Tuning a nanobody against a Rothia PKD domain-containing protein

The starting design was a nanobody that sat against a PKD domain-containing protein from Rothia, making contact mostly through CDR2 and the framework, with a smaller part played by CDR3.

The target sequence was: MRTDRRTGQTYLCTPKTPEGQDPAPVEYTLPDGEVIEAPAPIVVNAEDFRNLGILPSTAHQERAPHTLKNYNTNFWASPQEQTFDIEMGGVPVQVRATPVSYRFDYGDGESLNTVNAGYQLGEEVWDEPTPTSHKYVQPGDYTYAVTTFYRGEFSVAGGPWQVIDGTGEAVSEGQLVRVWRTQVGLVADDCSADGGAWGCPGTDR

The nanobody began as: QVQLVESGGGLVQVGGSLRLSCVVSGSTFDDSSVGWYRQAPGKRREMVADIKSNGYKIYAGSVKGRFTISRDNAKKTSYLQMNNVKPEDTGVYYCRLKNSGEYWGQGTQVTVSS

Structure prediction before any mutation:
Amino acid sequence: MRTDRRTGQTYLCTPKTPEGQDPAPVEYTLPDGEVIEAPAPIVVNAEDFRNLGILPSTAHQERAPHTLKNYNTNFWASPQEQTFDIEMGGVPVQVRATPVSYRFDYGDGESLNTVNAGYQLGEEVWDEPTPTSHKYVQPGDYTYAVTTFYRGEFSVAGGPWQVIDGTGEAVSEGQLVRVWRTQVGLVADDCSADGGAWGCPGTDR
Amino acid sequence: QVQLVESGGGLVQVGGSLRLSCVVSGSTFDDSSVGWYRQAPGKRREMVADIKSNGYKIYAGSVKGRFTISRDNAKKTSYLQMNNVKPEDTGVYYCRLKNSGEYWGQGTQVTVSS
């Protein structure tokens, strides 16, 4: 049985053990020295973790949104560890989400699952493979997104960190990838310098 | 089939109070969790509060002590009492029902004027 010390409201949170027995009550000492008795250990489960509003990694593309048919297009993610402060049954709980793997969906039916977030190459580097690069075999517009998978941990009332059983995930906003034909007469100038150059947006692809 | 109808949104002054309601039809309610999420312009939707079928309540740290979630199983309704509101509470508030499926309401706008 839990009591919210601010409102006096009592909560009953008693998940049963695998054998069907009620768990023993647990006392938590809050950072201010208050003691709260819970009817069972406080646990952040996978569903709770997934519902915290975990942000996706920032999804990146070299020279976005443009690339060329059959070129190595460099994609990478900028992941970040996230921390959430929540209250469960009157007890403060801290949750942290640590990025551990990625799914790159390139929008052409191909995807990559990897532990590597990738990295930026630089504007003047064309057609160099990276762990997370991708080649498009057809010109057109595609939607690229990165799903980041998170390991979760939680700390109850400032106590030791415990692992959340299960993973979280967050999908980036889809981003346009515009794939151009590699035709005879490819202009060395990029579209940012001359939007009218052959192969750029606003010309035939 | 499953419908979630939020109400109670509107304009509220900083420090004021507002009560949101979410009425559920077309689904079991007693064995479901029901929660409130919000989305500010240019931001992703985030959890504000959740109440499990057994009455267990979860709050985002940013709203603890100010917001209270409750449920009335007989009315298939969840409430979010918002007290001492701040400008950062501005956004569209969505009701979420979770059981074997996941269902969302259309949202209700809350605007906190400074």

Residues are numbered sequentially along each chain, not by an antibody scheme. All structures and mutation effects described here came from computation, and none was measured in an experiment.

In and just after CDR2, the binder's Lys57, His-free backbone run continuing through Tyr59 and Gly61, made backbone hydrogen bonds to the target's Gly89, Glu87 and Asp85, along a strand and the loop that follows it. Binder residues Tyr56, Ile58 and Lys64 rested against that strand. At a helical patch of the target, the binder's Lys52 and Arg96 formed salt bridges with Asp48 and Glu47, while its Tyr37 and Met47 met Asn51 and Leu52. Framework Arg44 lay against the target's Leu55 and Pro56. Each variant was made from the best design so far, called the template.

The first mutation was I58P, at a CDR2 isoleucine that lay against the target's Ile86 and Met88. Predicted affinity fell sharply, and the nanobody could not be placed on the target with confidence. Proline offers less hydrophobic reach and restricts the backbone, which probably disturbed the pairing made by the residues on either side.

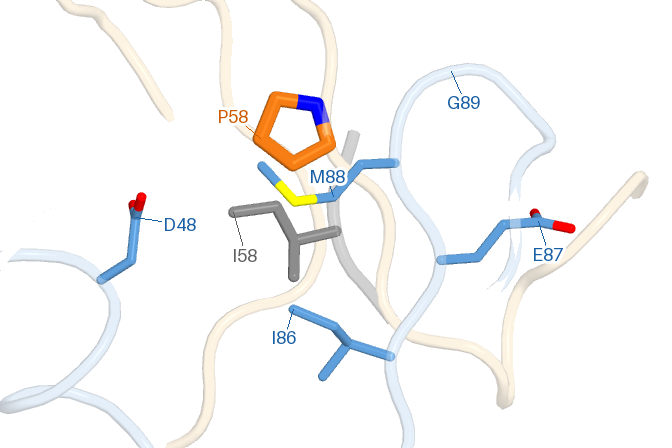
I58P near target residues Ile86, Glu87 and Met88, with the old side chain in gray, the new one in orange and the target's residues in blue. The close-ups each come from a single predicted structure, whose polar contacts are dashed; only those that persist from model to model count as bonds in the text.

Y56L replaced a CDR2 tyrosine that also touched the target's Met88. This variant was predicted to bind more tightly and became the template. Leucine kept the contact with Met88, so the contacts alone did not explain the gain. A smaller aliphatic side chain may have fitted beside the methionine more easily than an aromatic ring.

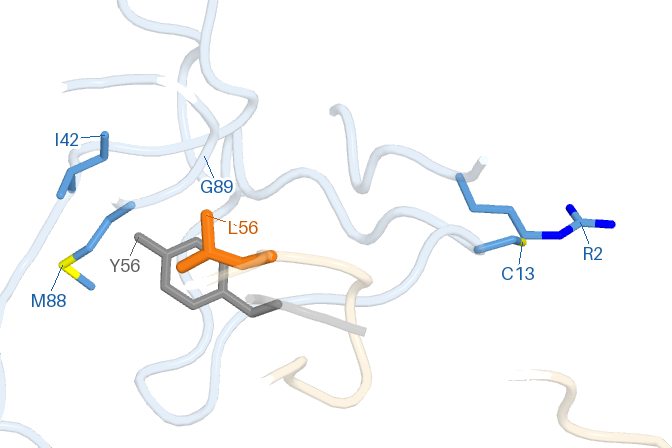
Y56L, with target residues including Ile42, Met88 and Gly89.

K52E reversed the charge of the CDR2 lysine that formed a salt bridge with the target's Asp48. The variant was predicted to bind far more weakly. The glutamate found no lasting partner on the target. The likely cause was the loss of the bridge, together with the arrival of a negative charge near an already acidic helix.

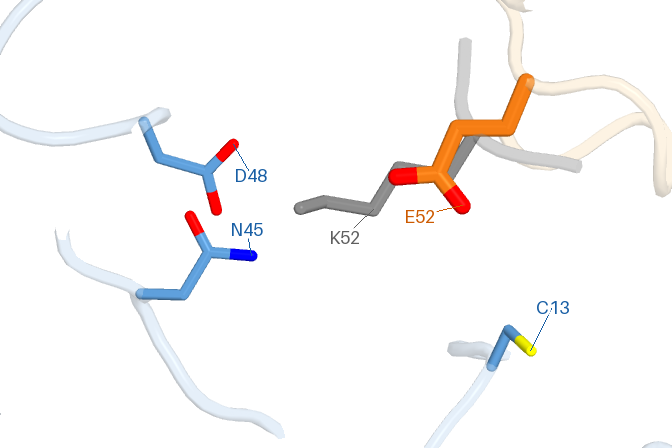
K52E, shown with the target's Cys13, Asn45 and Asp48.

L56T put a small polar residue in place of the leucine resting on the target's Met88. Predicted affinity was about the same, and the template kept its leucine. Threonine only grazed Met88 and Gly89, which suggested that close packing here was not essential and that the earlier gain might have owed more to removing the tyrosine.

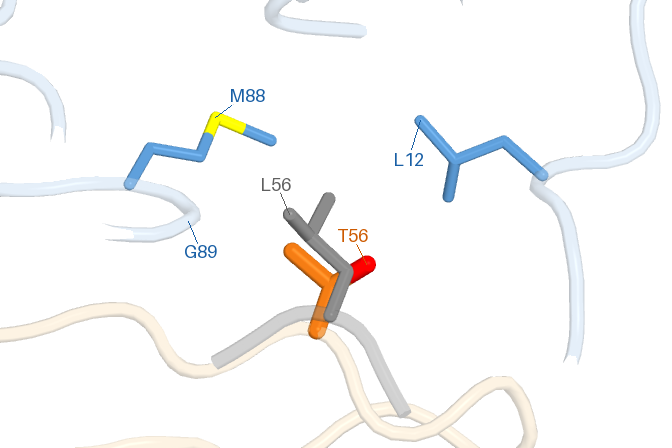
L56T, shown with the target's Leu12, Met88 and Gly89.

I58R introduced a long, charged side chain where the template's isoleucine touched the target's Met88. Predicted affinity fell. The nanobody adopted a different pose, in which Arg58 formed a salt bridge with the target's Glu34 and leaned on Ile36. The hydrophobic spot by Met88 probably suited a charge poorly, and the new contacts did not make up for leaving it.

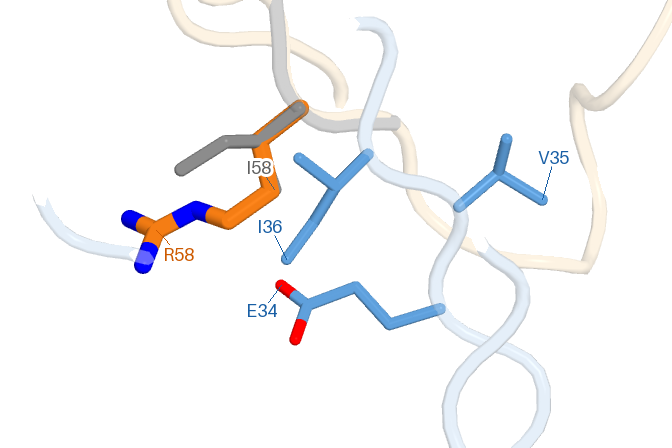
I58R with the target's Glu34, Val35 and Ile36, the old binder superimposed on the new pose.

In CDR3, K98E reversed the charge of a lysine that lay against the target's Glu47. Predicted binding hardly changed, and the mutation was not kept. Glu98 still touched Glu47, despite bringing like charges close together. Unlike Lys52, this lysine had no salt bridge to lose, which may be why the same swap mattered so much less.

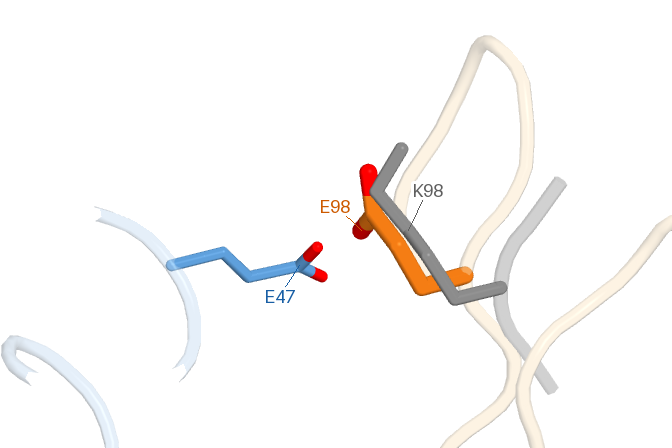
K98E beside the target's Glu47.

R96W exchanged the CDR3 arginine that made a salt bridge with the target's Glu47 for tryptophan. This variant was predicted to bind much more weakly, and no reliable arrangement of the complex emerged. Either the lost charge or the bulk of the rigid ring could have been responsible, and this variant alone could not separate the two.

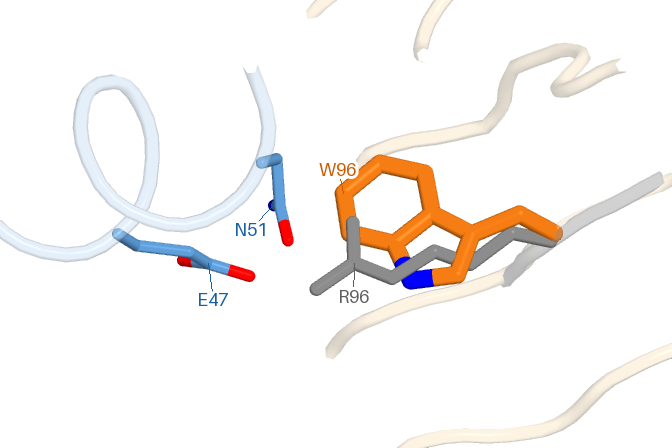
R96W with the target's Glu47 and Asn51, the variant superimposed on the template's pose.

Y59N changed a CDR2 residue whose backbone was hydrogen-bonded to that of the target's Glu87. Predicted affinity held roughly level, so the template stayed as it was. Asparagine made the same bond, as might be expected of an interaction that uses no side-chain atoms.

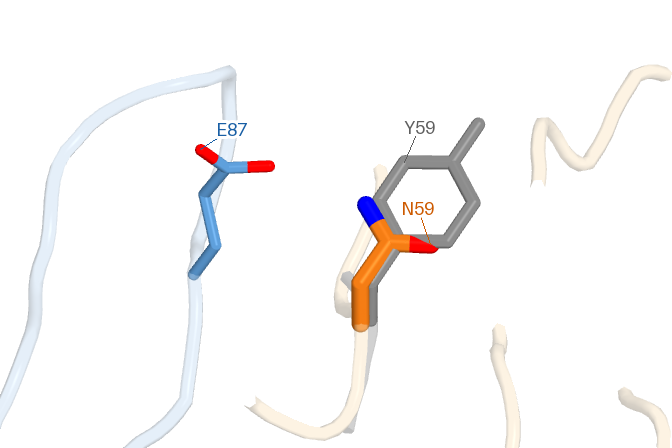
Y59N beside the target's Glu87.

I58P was then tried on the template carrying Leu56, in which Ile58 rested on the target's Met88. Predicted affinity again dropped steeply, and the binder's position was again uncertain. Leucine at position 56 had evidently not made this stretch of CDR2 any more tolerant of proline.

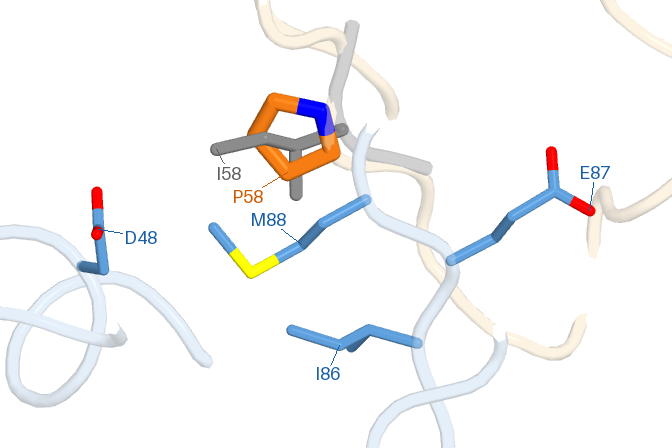
I58P with the target's Asp48, Ile86, Glu87 and Met88, the variant overlaid on the template's pose.

Y59H substituted histidine for the tyrosine paired with the backbone of the target's Glu87. Predicted affinity rose, and Y56L/Y59H became the template. Histidine kept the same backbone bond that tyrosine and asparagine had made, so no new contact accounted for the difference. Its compact, polar ring may have suited the surroundings of the acidic Glu87, though that is a guess.

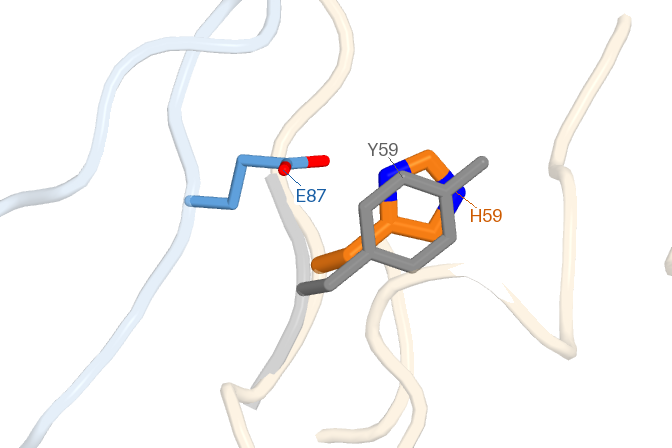
Y59H beside the target's Glu87.

L56P placed proline where the binder's leucine touched the target's Met88. The variant was predicted to bind more weakly. Pro56 made no consistent contact, and neighboring Lys57 lost its backbone hydrogen bond to the target's Gly89. The binder's Met47 and Ile58 gained contacts with the target's Leu52 and Asp48, respectively, without offsetting this. Since threonine had been tolerated with little packing, the disturbed backbone was the likelier cause.

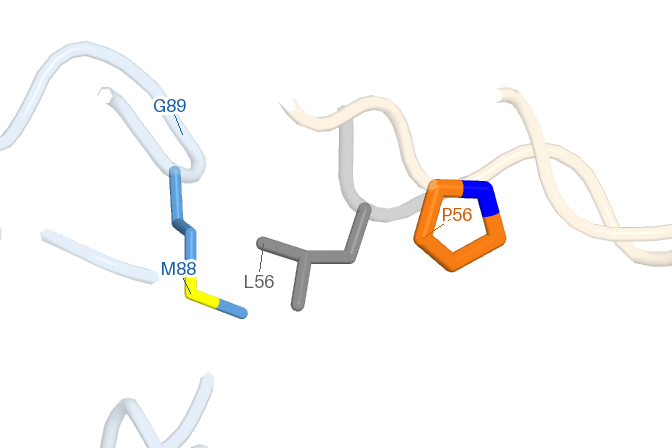
L56P, shown with the target's Met88 and Gly89.

L56W swapped the same leucine, next to the target's Met88, for tryptophan. Predicted affinity fell a long way. Trp56 touched both Met88 and Ile42 of the target, and the binder's Lys64 gained a salt bridge to Glu87, but the pose shifted. The large ring probably could not fit without displacing the nanobody, in keeping with leucine having outperformed tyrosine.

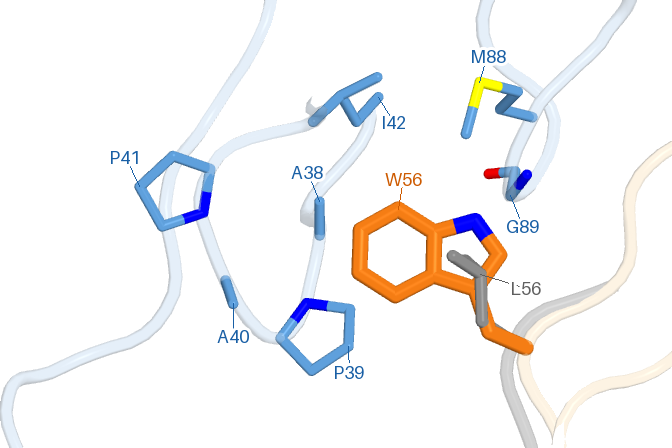
L56W, with the target's Ala38 to Ile42, Met88 and Gly89.

R96G removed the CDR3 side chain that formed a salt bridge with the target's Glu47. Predicted binding was essentially unchanged, and arginine stayed in the template. Glycine had no stable contact with the target. Elsewhere, the binder's Met47 and Lys98 settled against the target's Leu52 and Asn51, and its Asp50 came near the like-charged Asp48. The bridge thus seemed dispensable or replaceable, pointing to bulk as the trouble with tryptophan at this position.

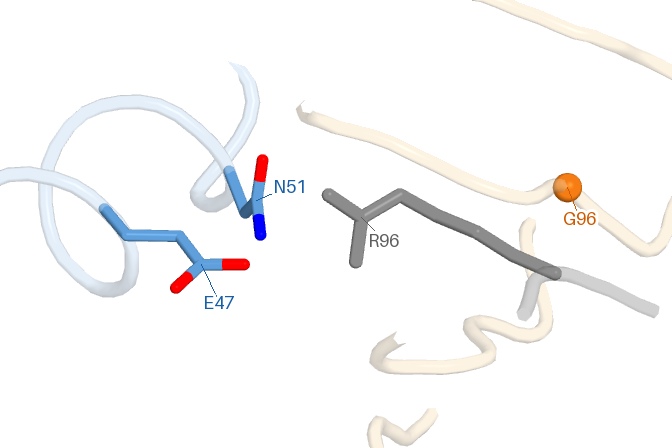
R96G, shown with the target's Glu47 and Asn51.

S33R changed a CDR1 serine that had no regular contact with the target. The variant was predicted to bind more tightly, making S33R/Y56L/Y59H the template. Arg33 lay against the target's Glu47 and Asp48 and formed salt bridges with both, apparently reaching an acidic patch that serine was too short to touch. The binder's Asp50 also came close to Asp48, a repulsion that the added positive charge may have softened.

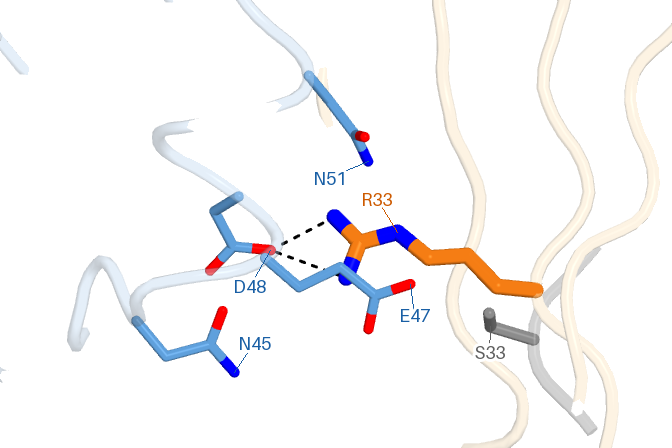
S33R, with the target's Asn45, Glu47, Asp48 and Asn51.

H59Y restored the original tyrosine at the position hydrogen-bonded to the backbone of the target's Glu87. The variant was predicted to bind far more weakly and had no dependable pose. The direction agreed with the earlier gain from histidine, but the contacts did not explain the size, since tyrosine had paired with Glu87 in earlier templates. Histidine may have mattered more once Arg33 was present.

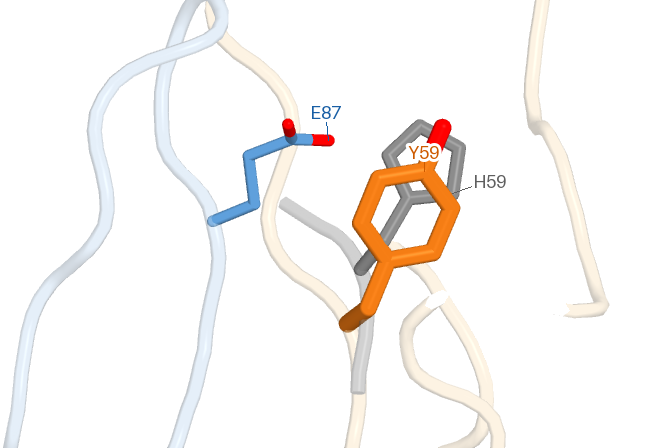
H59Y beside the target's Glu87.

L56M replaced the leucine against the target's Met88 with methionine. Predicted affinity stayed about where it was, and leucine was retained. Met56 also rested on Met88, consistent with a position that accepted moderately sized, non-aromatic side chains.

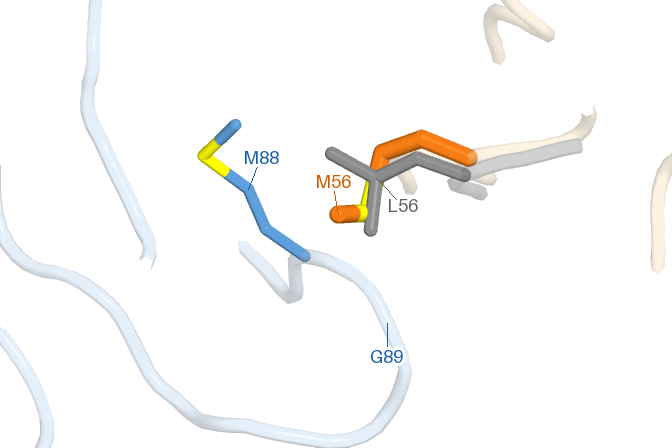
L56M, shown with the target's Met88 and Gly89.

The best design overall was S33R/Y56L/Y59H, which was predicted to bind far more tightly than the starting nanobody and had a confidently modelled interface. The backbone pairing along the target strand remained intact. At the helix, the binder's Arg33 and Lys52 supplied the salt bridges, while its Arg96 now made a hydrogen bond to the target's Asn51.

Its sequence was: QVQLVESGGGLVQVGGSLRLSCVVSGSTFDDSRVGWYRQAPGKRREMVADIKSNGLKIHAGSVKGRFTISRDNAKKTSYLQMNNVKPEDTGVYYCRLKNSGEYWGQGTQVTVSS

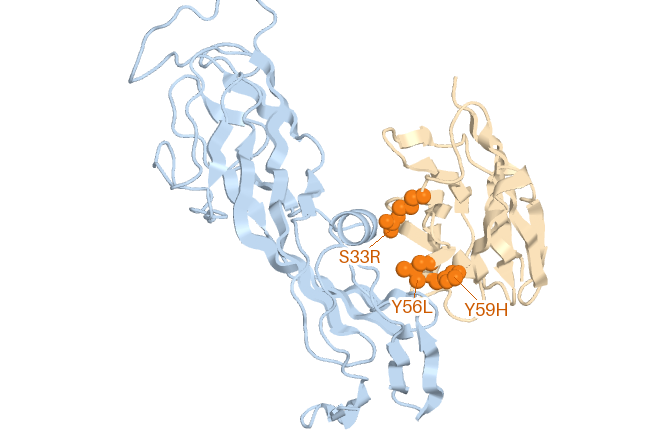
The whole final complex, with the target in pale blue, the binder in pale orange and the side chains changed by S33R/Y56L/Y59H as orange spheres.

For this target, the predictions favored a binder whose backbone at positions 57, 59 and 61 paired with the target's Gly89, Glu87 and Asp85. Along that stretch they favored hydrophobic isoleucine at 58 against the target's Ile86 and Met88, histidine at 59, and a modest side chain at 56, where leucine, methionine and threonine did about equally well. Facing the target's acidic Glu47 and Asp48, they favored long, positive side chains, with arginine at binder position 33 and lysine at 52, whereas the charges at 96 and 98 mattered little. The changes to avoid were proline at 56 or 58, arginine at 58, a negative charge at 52, large aromatic rings at 56 or 96, and a return to tyrosine at 59.